# Side-chain swaps in a minibinder against chorismate mutase

The target is chorismate mutase from an unclassified Variovorax.

Target sequence: MHDVDAELVRLRGEIDAIDEQVGALLAHRFARTDALGAFKALAGEAAVDPRRQLQRKQLLHEMAGRHRLPLDLVVGLFDRIKEEVVRRHRAAGCGDHAPDA

Starting binder sequence: PESEEELEEESEEEREERKEALMEALIEIIEEMIELYGLSDEEFLEEFEELVEKFEEAGDLEEKKEYIFEAYRLVQREIEEHERERERERRR

Structure prediction before any mutation:
């Protein structure tokens, strides 16, 4: 019965649309972290901020709970995103920035 | 007399060159934000271009820095307005 097949097509389209939104949000995020890295480098010598790192970890834990997401998924996702942020900062000559803002 | 600074850190000249390069990179980043968010308001774009021209014409690094901060704040405000407009459209 093709009613099930039609519903599958629609659901895949909805997932594709969500994926597009995720991609756009990620691009917006990289633009902001690019700017942040350049501003910190321009201001000079802002070292690793351990308080922000701790605050960031707590925010990720709360976000995972709020959205009912597995914590290991959330942590892994943002670790991978941070790797790209660091790569971008190095490529732009912004110095070494340990964590994302 | 300034050789001691060169022996321990960047020279003053090298530091100023690095700051200038970072400010140029910031202009490029801000321009990419304009494209990424699709910011197209004519009055905004004219205002942004004027700030970039002032940045390019400034001979003093502190003056250049002030124009960059002003340009960034301008773009941030425009992004916020753009996001509010998109939110209103979704609610309609």
């Amino acid at each position: 019965m093709h009613d099930v097949d039609a519903e599958l097509v629609r659901l895949r389209g909805e997932i594709d649309a969500i994926d597009e939104q995720v991609g756009a949000l990620l691009a917006h995020r990289f633009a902001r972290t690019d700017a942040l890295g350049a501003f910190k480098a321009l201001a000079g010598e802002a070292a690793v901020d351990p308080r922000r790192q701790l605050q960031r970890k707590q925010l990720l834990h709360e976000m995972a709970g709020r959205h009912r997401l597995p914590l290991d998924l959330v942590v892994g996702l943002f670790d991978r995103i941070k790797e790209e942020v660091v790569r971008r900062h190095r490529a732009a000559g912004c110095g070494d920035h340990a964590p994302d803002a | 007399p300034e050789s001691e600074e060169e022996l321990e850190e960047e020279s003053e000249e090298e530091r100023e060159e690095r700051k200038e390069a970072l400010m140029e990179a910031l202009i490029e980043i801000i321009e990419e934000m304009i494209e990424l968010y699709g910011l197209s308001d004519e009055e905004f774009l004219e205002e942004f271009e004027e700030l970039v021209e002032k940045f390019e014409e400034a001979g003093d690094l502190e003056e250049k820095k002030e124009y960059i901060f002003e340009a960034y704040r301008l773009v941030q405000r425009e992004i916020e307005e753009h996001e509010r407009e998109r939110e209103r459209e979704r609610r309609r």

All structures and effects on binding reported here are computed predictions, not measurements.

## The surface around target Ala38 and Phe39

As far as predicted binding goes, swapping in A25Y and Y72H is beneficial. In binder helix 2, Ala25 has no stable contact, whereas Tyr25 reaches target Ala38, Ala92 and Cys94. In helix 4, His72 keeps the tyrosine's contact with target Phe39 but not Ala35, and elsewhere binder Met33 gains target Ala31. The added packing plausibly helps, though neither swap is tested alone. This design becomes the incumbent, the base for further swaps.

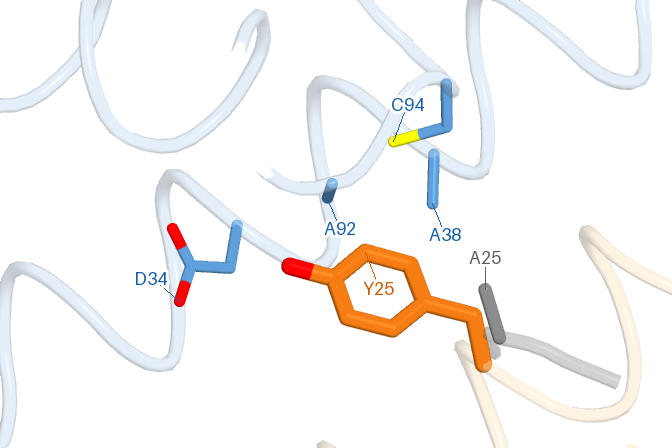
A25Y beside target Asp34, Ala38, Ala92 and Cys94, with the old side chain gray, the new one orange and target residues blue. Only one of the repeated predictions is pictured each time, with dashes for its possible hydrogen bonds; the description keeps to bonds found in a majority of the models.

The L22I and F69H changes together help modelled binding. Binder Leu22 touches only target Ala41, while the β-branched isoleucine also meets Ala38 and Leu42, suggesting a closer fit to this nonpolar patch. Binder His69 rests against target Phe39, as the phenylalanine did. The credit cannot be divided, and both swaps join the incumbent.

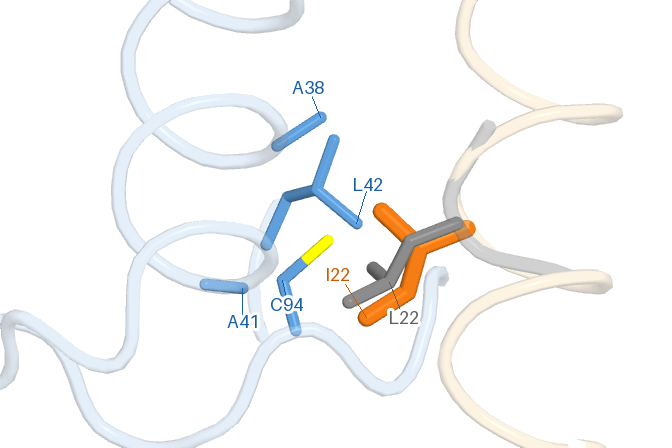
L22I with target Ala38, Ala41, Leu42 and Cys94.

In the prediction, L26M with K65F appears to compromise binding severely. Binder Leu26 covers target Ala35, Ala38 and Phe39, and methionine gives up Ala38. In helix 4, Phe65 adds target Phe39 to the lysine's contact with Leu42, but binder Ile68 and His72 lose Phe39, perhaps displaced by the new ring. The incumbent stands.

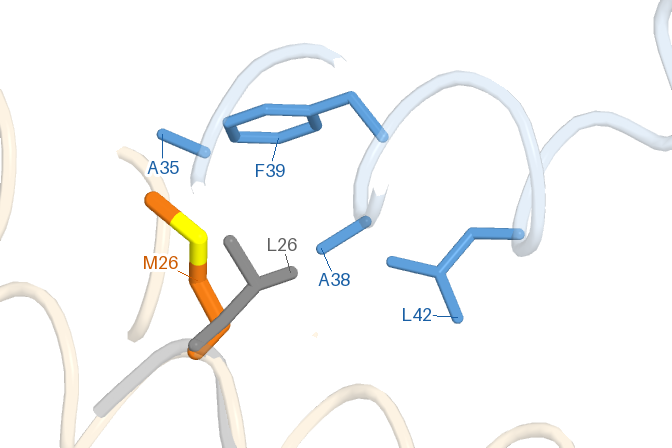
L26M with target Ala35, Ala38, Phe39 and Leu42.

For computed binding, I30F is beneficial. Ile30, in binder helix 2, has no consistent partner, but the longer phenylalanine reaches target Phe39. Packing one aromatic ring against another probably buries more nonpolar surface. The gain belongs to this swap alone, and it is carried forward.

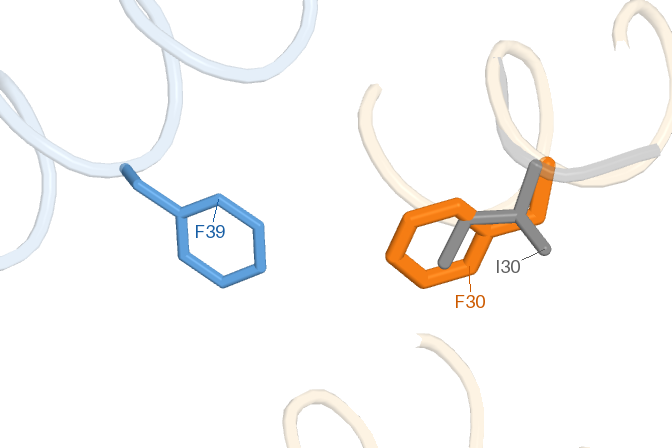
I30F with target Phe39.

## The interface ends and outlying positions

The E6W and Y37E pair is neutral for predicted binding. Position 6, in binder helix 1, engages the target in neither form. Binder Tyr37 lies against target His28 and hydrogen-bonds to Arg32, while glutamate hydrogen-bonds to His28 and forms a salt bridge with Arg32. Binder Ile29 also gains target Ala31, and the binder's Leu36 backbone bonds to target His28. Lost ring packing and the cost of desolvating a charge may offset these additions. Neither swap is kept.

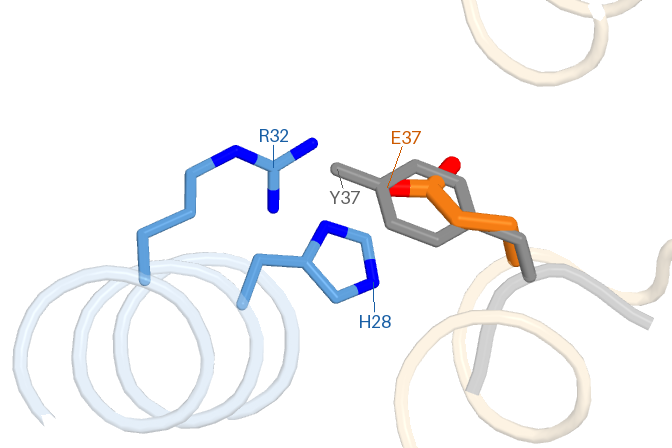
Y37E with target His28 and Arg32.

As modelled, K65P appears to weaken binding greatly. Binder Lys65 leans on target Leu42, but the proline design cannot be placed reliably, so its contacts are unknown. Proline lacks a backbone amide hydrogen and may disrupt helix 4. Lysine stays.

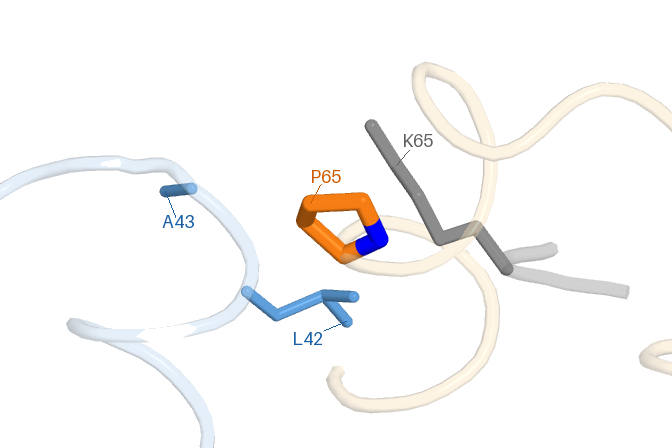
K65P overlaid on the earlier design's pose, with target Leu42 and Ala43.

In terms of expected binding, E6W with S40K is neutral. Neither binder position, one in helix 1 and the other in a loop, makes a lasting target contact before or after, which probably explains the result. The incumbent is unchanged.

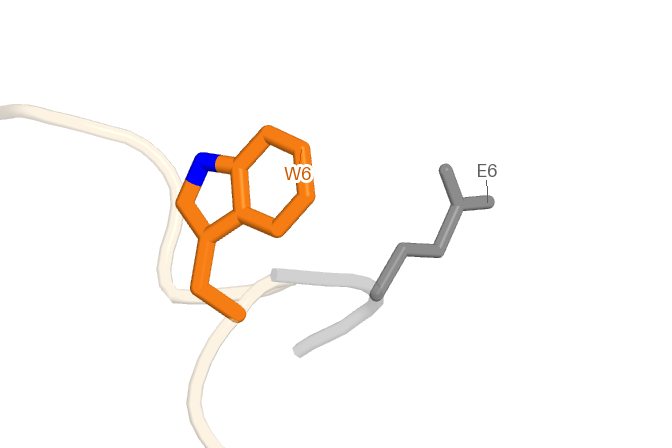
E6W with the old binder laid onto the new pose and no target residue close enough to draw.

## The central contacts and the binder's tail

The L26M and H69Q changes hurt predicted binding badly. Binder Met26 this time trades target Ala35 for Leu42, and Gln69 only grazes target Phe39, where the histidine ring had packed. Either the flexible methionine or the missing ring could be responsible, and both swaps are dropped.

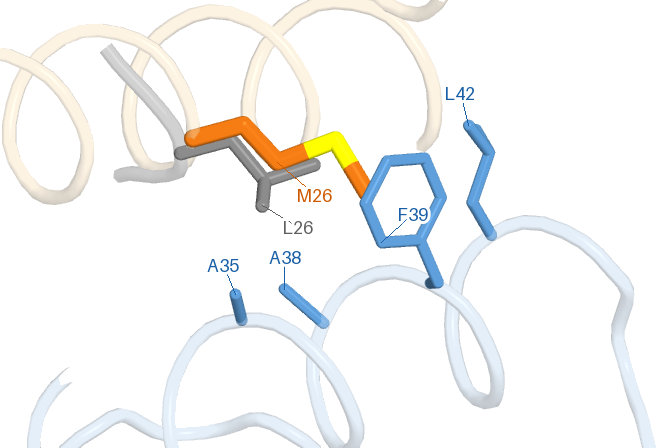
L26M among target Ala35, Ala38, Phe39 and Leu42.

By the computation, M33W appears to compromise binding. Binder Met33, in helix 2, lies against target Ala31 and Arg32. Tryptophan keeps both, adds Ala35 and hydrogen-bonds to the Ala31 backbone. The contacts do not explain the decline, although the rigid indole may fit less comfortably. Methionine is retained.

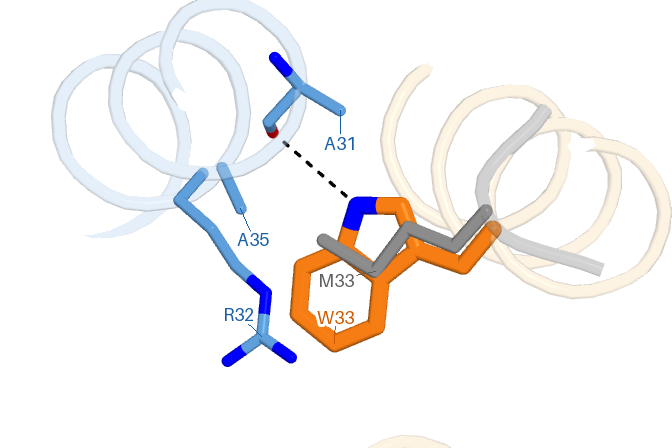
M33W with target Ala31, Arg32 and Ala35.

As far as modelled binding goes, L26A is highly detrimental. Where binder Leu26 spans target Ala35, Ala38 and Phe39, alanine scarcely reaches Ala38, and binder Lys19 and Lys65 both lose target Leu42. This lone swap suggests that Leu26 fills the center of the interface and helps seat its neighbors. The incumbent keeps it.

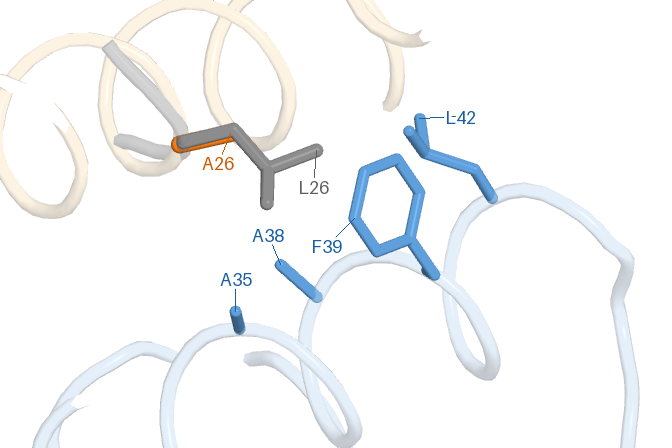
L26A with target Ala35, Ala38, Phe39 and Leu42.

The R92Q change is neutral for computed binding. The binder's last residue has no settled target contact as arginine or glutamine, so its charge seems to matter little. The swap is not adopted.

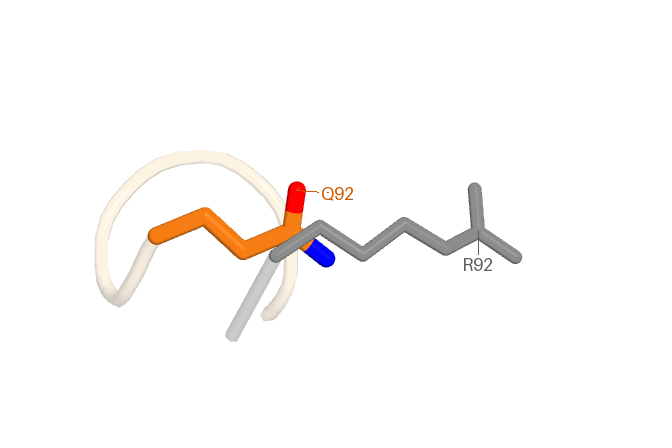
R92Q, with no target residue near enough to show.

## The flanks at target His28 and Leu42, and binder helix 1

In the prediction, I22V with L36P appears to impair binding sharply. The shorter binder Val22 keeps target Ala38 but loses Ala41 and Leu42. Binder Pro36 keeps the leucine's contact with target His28 but loses Ala27, and binder Met33 leaves target Ala31. Thinner packing and a proline-distorted helix 2 may both contribute. The incumbent remains.

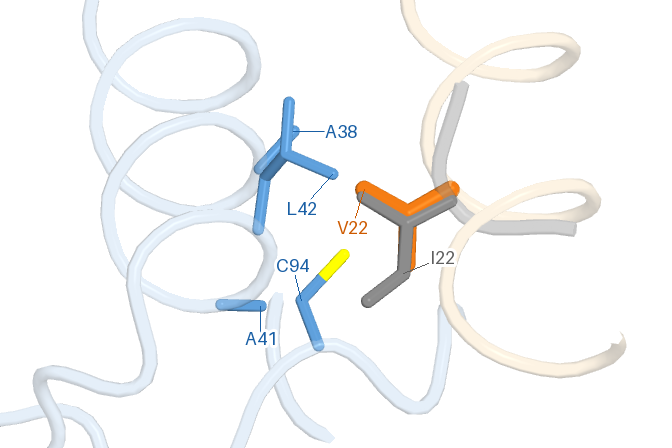
I22V with target Ala38, Ala41, Leu42 and Cys94.

For expected binding, E6W alone is neutral. Neither glutamate nor tryptophan at this helix 1 position holds a target contact, so the large ring presumably has nothing to grip. It is left out.

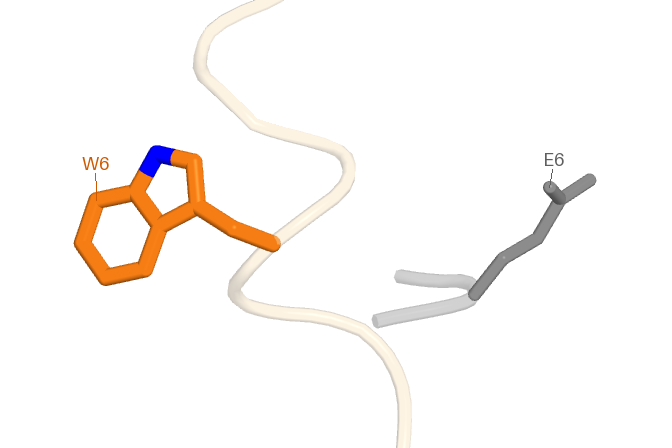
E6W with the old binder superposed on the new pose and no target residue within drawing range.

The L36Y and Y37S changes hurt modelled binding greatly. Binder Tyr36 preserves the leucine's contacts with target Ala27 and His28 and adds a backbone hydrogen bond to His28, while binder Ile29 gains target Ala31. Binder Ser37, however, merely brushes target His28 and loses the bond to Arg32. That loss or the extra bulk at position 36 could be the cause. Neither swap is kept.

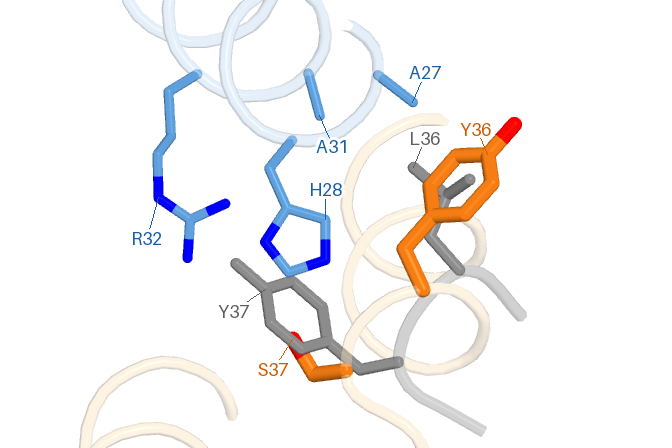
L36Y and Y37S with target Ala27, His28, Ala31 and Arg32.

As computed, E6W with K65R appears to be neutral. Binder position 6 again has no steady partner, and Arg65 meets target Leu42 as lysine does, probably through a similar hydrocarbon stem. The incumbent stands.

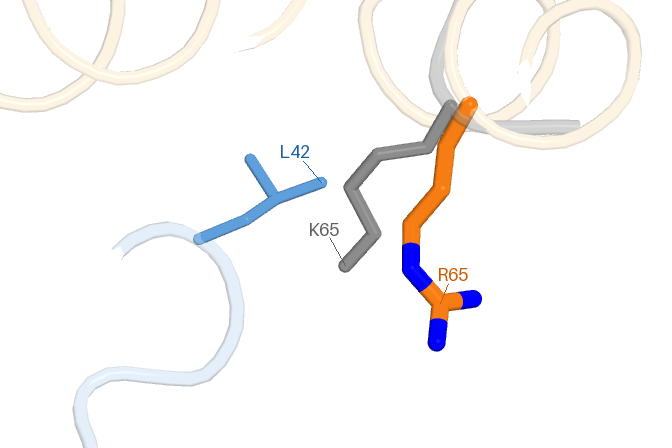
K65R with target Leu42.

As far as predicted binding goes, E4P is neutral. Neither residue makes a persistent target contact, and proline is often tolerated near the start of a helix, as it seems to be in binder helix 1. The swap is not carried forward.

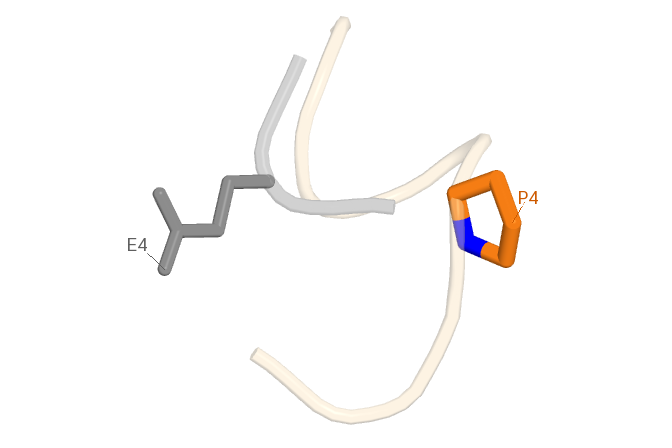
E4P with the old binder laid onto the new pose and no target residue near enough to draw.

The K19E change is neutral for modelled binding. Both side chains rest on target Leu42 from binder helix 2, suggesting that this contact depends on their methylene groups more than their charge. Lysine stays.

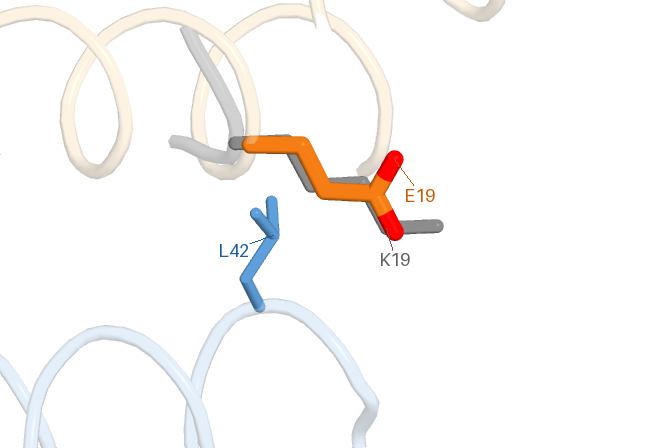
K19E with target Leu42.

In the prediction, Y37H appears to leave binding about the same. Like tyrosine, binder His37 lies against target His28 and hydrogen-bonds to Arg32, so a smaller polar ring seems able to do both jobs. The incumbent retains tyrosine.

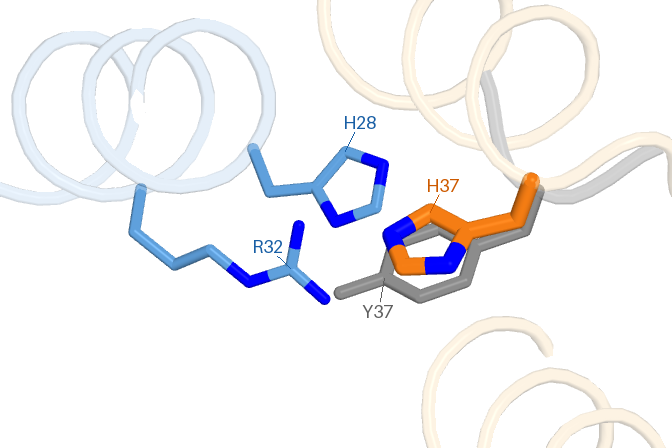
Y37H with target His28 and Arg32.

For computed binding, K19E with I22H is strongly detrimental. Binder Glu19 still meets target Leu42, but binder His22 loses target Ala38 and Leu42, keeping Ala41 and adding Cys94. Since K19E alone is neutral, the likely cause is the polar histidine's poor match to this nonpolar patch. Both swaps are discarded.

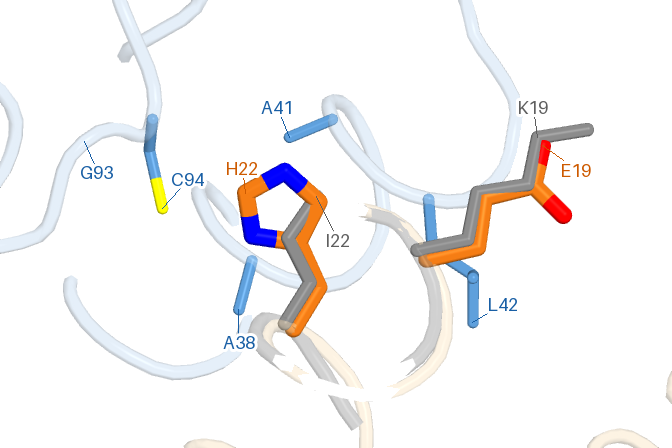
I22H and K19E with target Ala38, Ala41, Leu42, Gly93 and Cys94.

## The whole interface

The best design carries L22I, A25Y, I30F, F69H and Y72H. It is predicted to bind far better than the starting binder, and its interface is modelled with confidence.

Final binder sequence: PESEEELEEESEEEREERKEAIMEYLIEIFEEMIELYGLSDEEFLEEFEELVEKFEEAGDLEEKKEYIHEAHRLVQREIEEHERERERERRR

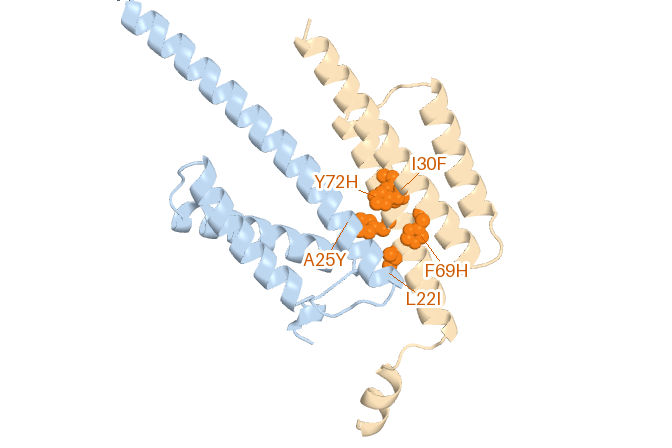
The final complex, with the target pale blue, the binder pale orange and side chains that differ from the start as orange spheres.

The predictions favor a largely nonpolar face on binder helix 2, fitted to the target's helical stretch from Ala27 to Leu42. The clearest preferences are leucine at binder position 26, over target Ala35, Ala38 and Phe39, and phenylalanine at 30, against Phe39. Paired swaps also support isoleucine at 22, on the patch around target Ala41, and tyrosine at 25, reaching target Ala92 and Cys94. From helix 4, binder Ile68, His69 and His72 complete the packing around target Phe39.

Toward target His28 and Arg32, the favored binder has methionine at 33, leucine at 36 and a side chain at 37 that engages both target residues, whether tyrosine, histidine or glutamate. Beside target Leu42, long charged side chains serve: lysine or glutamate at 19, and lysine or arginine at 65.

The predictions disfavor alanine at binder position 26, tryptophan at 33 and proline in the contacting helices. Designs with Met26, Val22, His22, Phe65, Gln69 or Tyr36 with Ser37 also fare much worse, though each of these swaps comes with another. Swaps away from the interface offer no predicted gain, and extra contacts alone do not ensure one.